The target is an acyl carrier protein from an unclassified Pseudomonas.

Target sequence: MDREGVTQRVLDALGIILVDKSHIRDNATFAEMLLDDDDVQMLLERLEETFGCQFPQRVRESARKRPDRVSVPVIVDLIMLMGRDLPGRRLRR

Starting nanobody, numbered sequentially along the chain: EVQLQASGGGLVQPGGSLRLSCAASGIPVSTVFTSWYRQAPGKQREVVATITIFGFALYQDSVEGRFTISRDMAKNTVYLQMNSLKPEDTAVYFCNAIDFDRGDREYWGQGTQVTVSS

Predicted complex (target, then binder):
Amino acid sequence: MDREGVTQRVLDALGIILVDKSHIRDNATFAEMLLDDDDVQMLLERLEETFGCQFPQRVRESARKRPDRVSVPVIVDLIMLMGRDLPGRRLRR
Amino acid sequence: EVQLQASGGGLVQPGGSLRLSCAASGIPVSTVFTSWYRQAPGKQREVVATITIFGFALYQDSVEGRFTISRDMAKNTVYLQMNSLKPEDTAVYFCNAIDFDRGDREYWGQGTQVTVSS
């Protein structure tokens, strides 16, 4: 699945989770979309189920501390990275 | 032509520091995922750190808190700052770039030896 397809799945998940959908865009930060801690947890859990992956704990911590630095493209980056068969082990935490 | 040039390895005592550099040419580092891998004798090559296109850094558990991956866009270079080095960090280190926008093309640099020894 290419970046455009992954992006649409992330936007779809955000559309399910957020009551106010007016800030959802393919380049939006978590701060701009007003995600609280529960929203972030729900989003990441849904995406883990959708893509069969596990986000490192560092992602959830970063979203909590600096929601202006975590964005739809960052989440798409991580999904694409975790979906590859790379030599060695998947990065954690 | 895309080339990755890794450098900065050497011999260091436990607790020491080294900075590895991966200078890229033929492709902007802002357009690729860049990773540092390492391979110790008799072991499989493993990913140590990755920086994504949008700048998010990930680390192997054993190096988190000690290693930092970063980029200098002006020099088109990715760094691995390695602090508090341990004998188990001894390995050949490689930089790798993946271009997901161009058919998942993968590029490898030559290895640079890091040896942590008393």

Nothing here was measured experimentally; structures and binding effects are all computational predictions.

## Variant 1: Phe56Glu

The starting nanobody is our first reference. Its Phe56, in CDR2, lies against the target's Arg58, Val59, Ser62, Val74 and Leu78. With Phe56Glu, it is predicted to bind far less strongly. No reliable pose emerges, probably because a carboxylate is a poor replacement for a ring on this largely nonpolar patch. Phe56 stays.

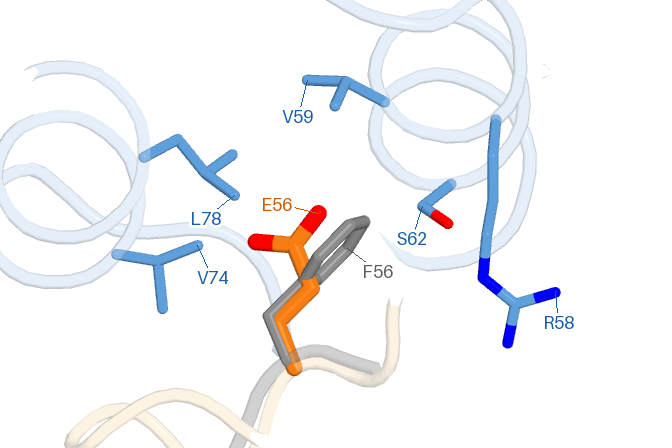
Phe56Glu overlaid on the reference pose, with the old side chain gray, the new one orange, and target Arg58, Val59, Ser62, Val74 and Leu78 blue. In every panel, a dashed line is a polar contact in that particular model; only those that persist from model to model count as bonds in the text.

## Variant 2: Phe56Glu and Leu58Tyr

Phe56Glu now comes with Leu58Tyr, at a CDR2 leucine that touches target Pro56, Leu78 and Leu91. Modelled binding drops sharply, and the pair is discarded. The complex is again uncertain. Tyrosine does not rescue the glutamate, but its own effect cannot be read here.

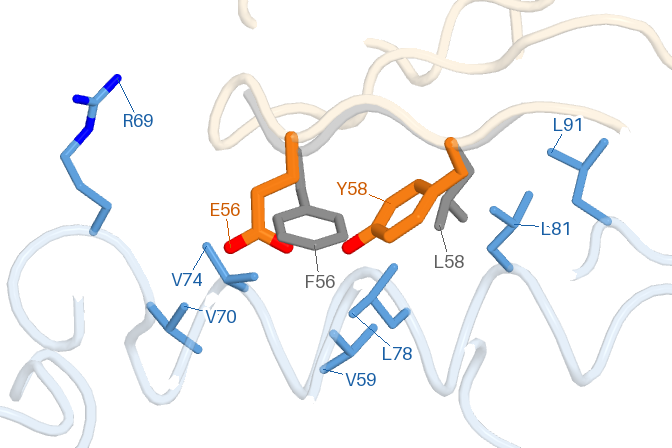
Phe56Glu and Leu58Tyr overlaid on the reference pose, near target Val59, Val74, Leu78, Leu81 and Leu91.

## Variant 3: Ile53Arg and Ile98Glu

Ile53 in CDR2 hydrogen-bonds through its backbone to target Asp77, while Ile98 in CDR3 rests on target Arg84. Together, Ile53Arg and Ile98Glu make the nanobody less sticky in the prediction, and neither is kept. The new charges look complementary to those partners, but no dependable pose shows them pairing, and the blame cannot be divided.

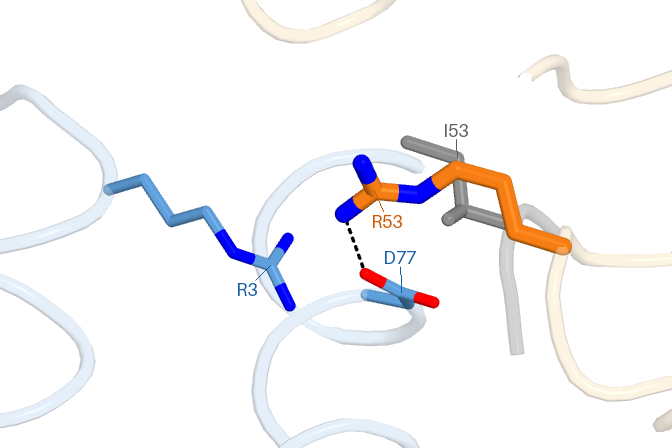
Ile53Arg beside target Arg3 and Asp77.

## Variant 4: Phe54Leu

Phe54 in CDR2 covers target Pro73 and Asp77, and its backbone hydrogen-bonds to that aspartate. Phe54Leu is expected to give a much poorer binder than the reference, which stands. The variant cannot be placed with confidence. Perhaps branched leucine fits badly where a flat ring lay, despite being hydrophobic too.

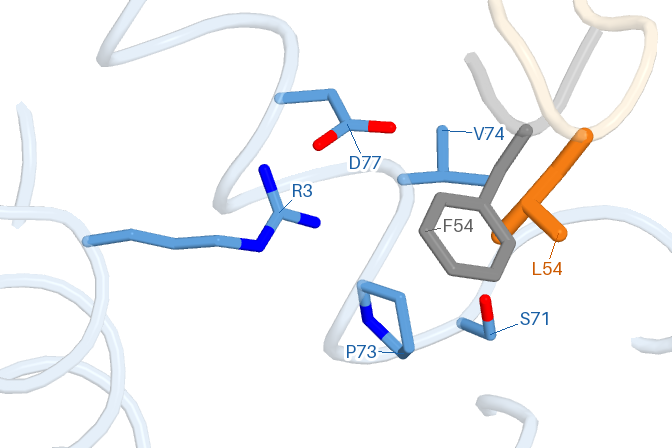
Phe54Leu with target Arg3, Ser71, Pro73, Val74 and Asp77.

## Variant 5: Thr52Asp

Thr52 in CDR2 sits against target Asp77 and hydrogen-bonds to it. Thr52Asp is computed to be strongly unfavorable for binding and is dropped. There is no trustworthy pose to inspect, but the likely trouble is that a hydroxyl donor gives way to a negative charge right beside another.

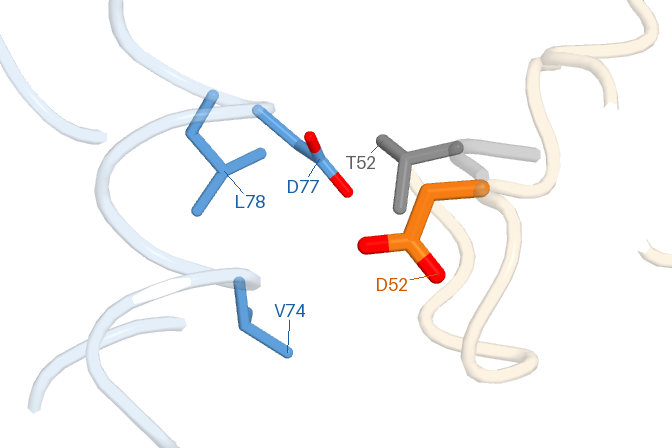
Thr52Asp near target Val74, Asp77 and Leu78.

## Variant 6: Phe100Tyr

Phe100Tyr adds a hydroxyl to a CDR3 ring that contacts target Met80 and Arg84. On evaluation, it neither helps nor hurts predicted binding appreciably. Tyr100 keeps the Arg84 contact and loses Met80, suggesting some latitude here. The reference retains phenylalanine.

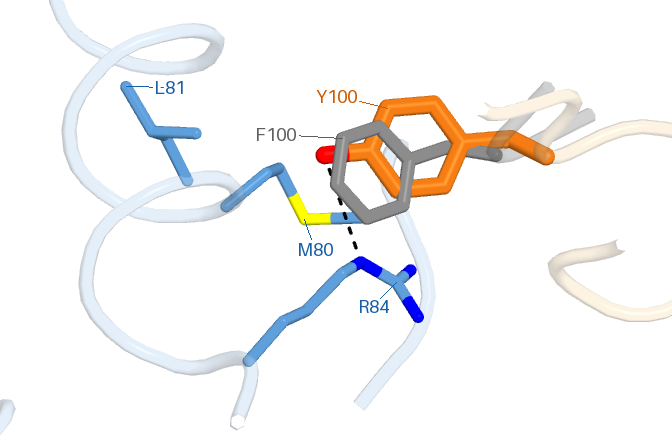
Phe100Tyr beside target Met80, Leu81 and Arg84.

## Variant 7: Ile98Leu

Ile98Leu moves the branch point of the CDR3 side chain that leans on target Arg84. With this substitution, the nanobody is predicted to bind more strongly. Leu98 touches the same arginine, so the contacts do not explain the gain. This variant becomes the reference.

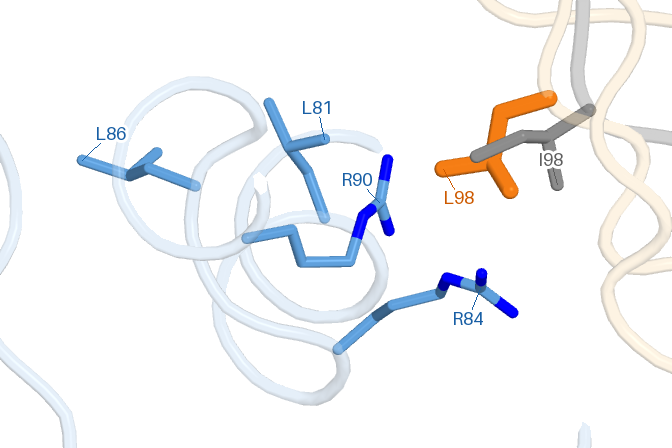
Ile98Leu among target Leu81, Arg84, Leu86 and Arg90.

## Variant 8: Phe54Met

In the new reference, binder Phe54 touches target Arg3, Pro73, Val74 and Asp77. When Phe54Met is tried, modelled binding falls. Methionine loses Arg3 but preserves the other contacts, including the backbone hydrogen bond to Asp77. A flexible chain may simply fit this surface less snugly than the ring, which is retained.

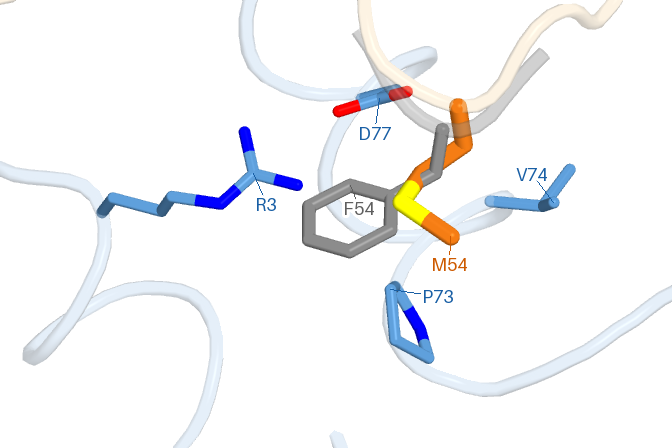
Phe54Met with target Arg3, Pro73, Val74 and Asp77.

## Variant 9: Ile53Pro

Binder Ile53 engages target Asp77 through a backbone hydrogen bond. Ile53Pro renders the nanobody far stickier in the prediction. Proline, lacking an amide hydrogen, gives up that bond and nestles against Asp77 instead. Elsewhere, binder Ser35 gains a hydrogen bond to target Arg89, binder Val47 meets target Leu91, and binder Asp61 forms a salt bridge with target Arg92, while Leu98 leaves target Arg84.

Proline may hold CDR2 in a shape that seats the whole nanobody better. The reference now carries Pro53 and Leu98.

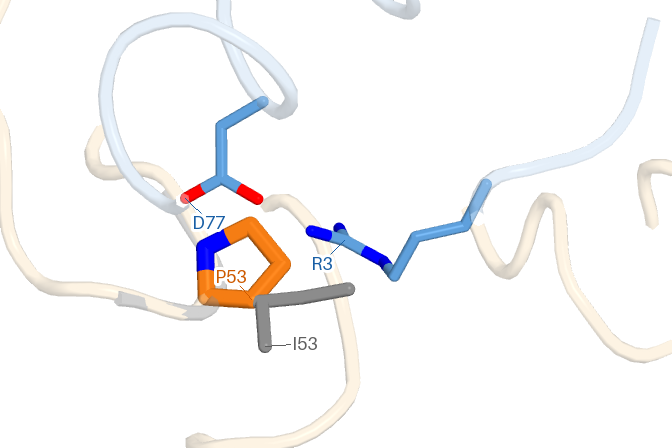
Ile53Pro beside target Arg3 and Asp77.

## Variant 10: Phe54Leu and Leu98Glu

Binder Phe54 now contacts target Pro73, Val74 and Asp77, whereas Leu98 only grazes target Arg89. Phe54Leu with Leu98Glu is expected to give a far poorer binder, and the pair is set aside. No convincing pose is found. Phe54Leu was very costly alone and could account for this, leaving the glutamate's share unknown.

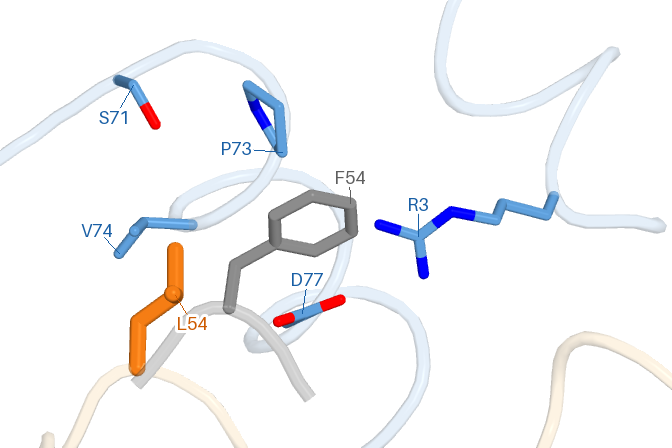
Phe54Leu near target Arg3, Ser71, Pro73, Val74 and Asp77.

## Variant 11: Phe33Met

Phe33 in CDR1 spans target Asp77 and Leu81, a helical turn apart. Phe33Met is predicted to be highly unfavorable for binding. Methionine reaches only Leu81, and the salt bridge from binder Asp61 to target Arg92 disappears. The breadth of the ring probably matters for covering this helix, and Phe33 stays.

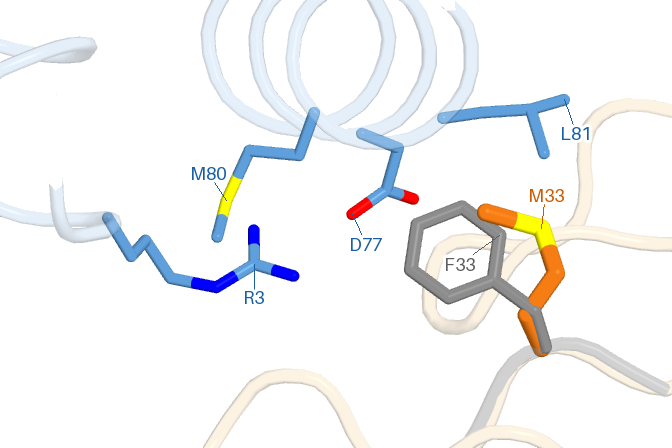
Phe33Met with target Arg3, Asp77, Met80 and Leu81.

## Variant 12: Leu58Ile

Leu58Ile reshapes the CDR2 side chain lying among target Pro56, Leu78 and Leu91. When evaluated, it hurts computed binding badly and is rejected. Isoleucine holds only Leu78, and binder Asp61 again loses its salt bridge. Branching nearer the backbone seems to keep it from bridging the target's helix and neighboring loops.

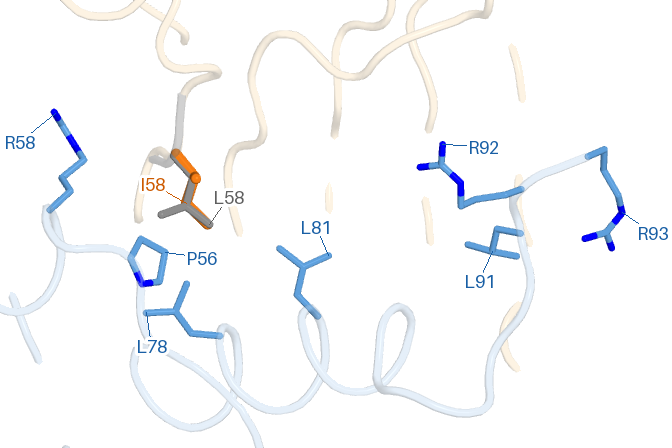
Leu58Ile among target Pro56, Arg58, Leu78, Leu81 and Leu91.

## Variant 13: Phe54Asn

Phe54Asn puts a small amide where the binder's ring meets target Pro73, Val74 and Asp77. So edited, the nanobody is predicted to bind about as strongly as the reference. Asn54 keeps those contacts and the backbone bond, and adds a side-chain hydrogen bond to Asp77. Meanwhile, binder Val47 and Thr50 lose their interactions with target Arg89, and Asp61 its salt bridge.

The new bond, which leucine and methionine cannot offer, may offset these losses. The reference keeps Phe54.

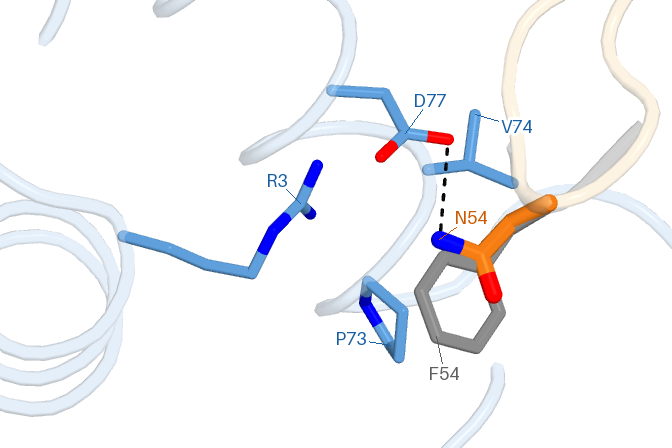
Phe54Asn with target Arg3, Pro73, Val74 and Asp77.

## Variant 14: Phe33Trp and Leu58Thr

Phe33Trp enlarges the binder's ring over target Asp77 and Leu81, and Leu58Thr shortens the side chain touching target Pro56, Leu78 and Leu91. Modelled binding falls steeply, and neither is carried forward. The pose is unresolved. Threonine branches like isoleucine and may share its difficulty, though tryptophan could also crowd the helix.

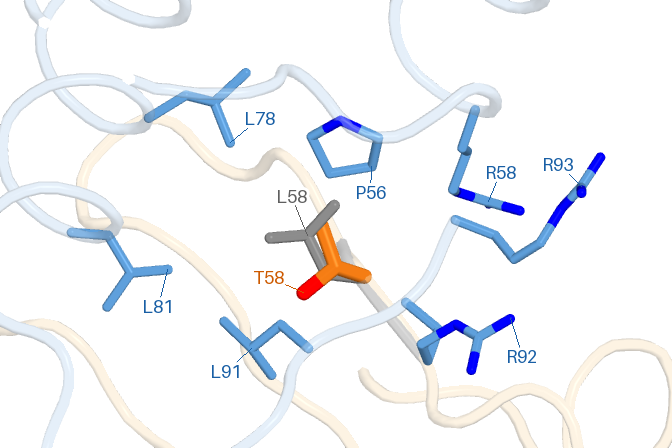
Leu58Thr overlaid on the reference pose, near target Pro56, Arg58, Leu78, Leu81 and Leu91.

## Variant 15: Phe100Leu and Asp104Pro

In CDR3, Phe100 lies on target Met80, Leu81 and Arg84, and Asp104 forms a salt bridge with that arginine. Phe100Leu and Asp104Pro together make the nanobody stickier in the prediction. Leu100 keeps Met80 and Arg84, and Pro104 rests against Arg84. Binder Asp101 gains contact with target Arg3, while binder Ser35 and Thr50 lose their hydrogen bonds to target Arg89.

A stiffer loop with suitable nonpolar packing may outweigh the lost ion pair, but neither substitution can be credited alone. Both enter the reference.

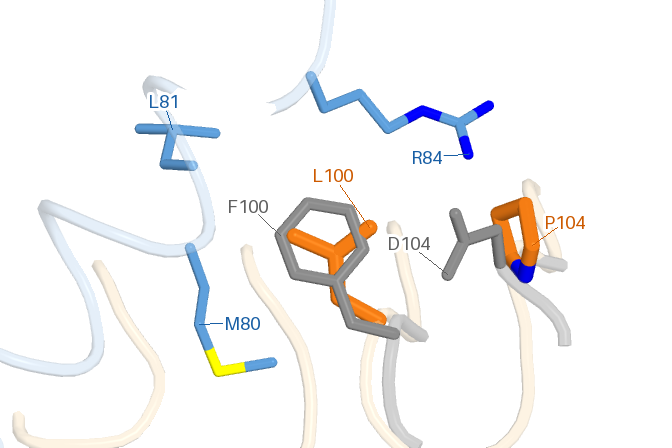
Phe100Leu and Asp104Pro beside target Met80, Leu81 and Arg84.

## Variant 16: Leu98Glu

Binder Leu98 now touches target Leu86. Leu98Glu on its own is computed to be unfavorable for binding, so leucine stays. Glu98 does form a salt bridge with target Arg84, but Pro104 loses its contact there. Binder Asp101 trades its packing and salt bridge with target Arg3 for a hydrogen bond to that residue's backbone, and binder Phe54 also reaches Arg3. The new ion pair probably fails to repay the lost contacts and the cost of desolvating a carboxylate.

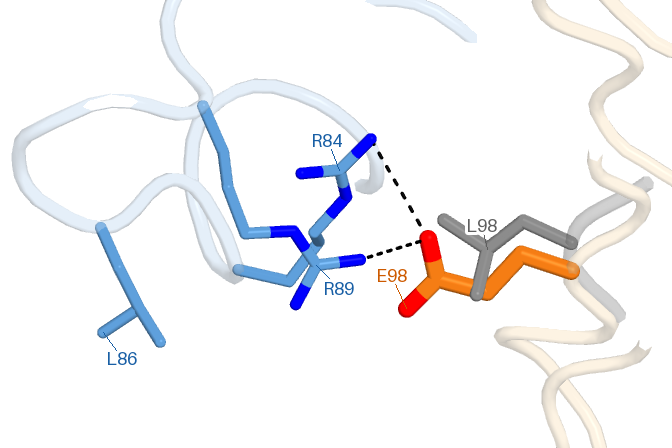
Leu98Glu near target Arg84, Leu86 and Arg89.

## What the target wants

The best design overall is variant 15, carrying Ile53Pro, Ile98Leu, Phe100Leu and Asp104Pro. It is predicted to bind far better than the start, with a confidently modelled interface.

Final sequence: EVQLQASGGGLVQPGGSLRLSCAASGIPVSTVFTSWYRQAPGKQREVVATITPFGFALYQDSVEGRFTISRDMAKNTVYLQMNSLKPEDTAVYFCNALDLDRGPREYWGQGTQVTVSS

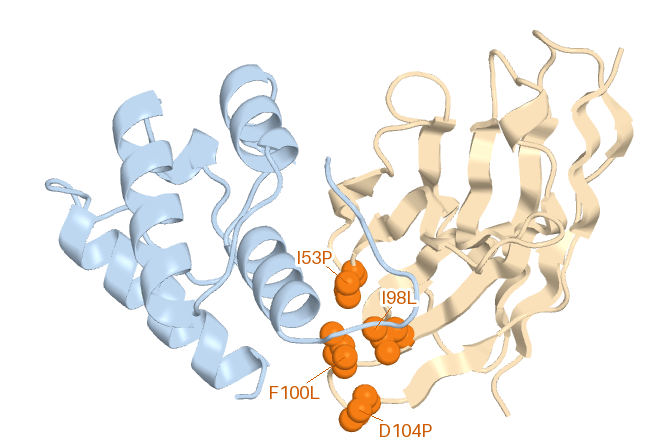
The whole final complex, with the target pale blue, the binder pale orange and the substituted side chains as orange spheres.

The predictions favor a binder that covers the target's helical surface from Pro73 to Leu81 with well-fitted nonpolar side chains: phenylalanine at binder positions 33 and 56, and leucine at 58. Around target Asp77, they favor a hydrogen-bonding threonine at 52, proline at 53, and either phenylalanine or asparagine at 54. In CDR3, facing target Met80, Arg84 and Leu86, they prefer Leu98 and the combination of Leu100 with Pro104.

They disfavor acidic residues at binder positions 52, 56 and 98, even when the last makes a salt bridge. They also warn against treating hydrophobic residues as interchangeable: methionine at 33, leucine or methionine at 54, and isoleucine at 58 all weaken predicted binding.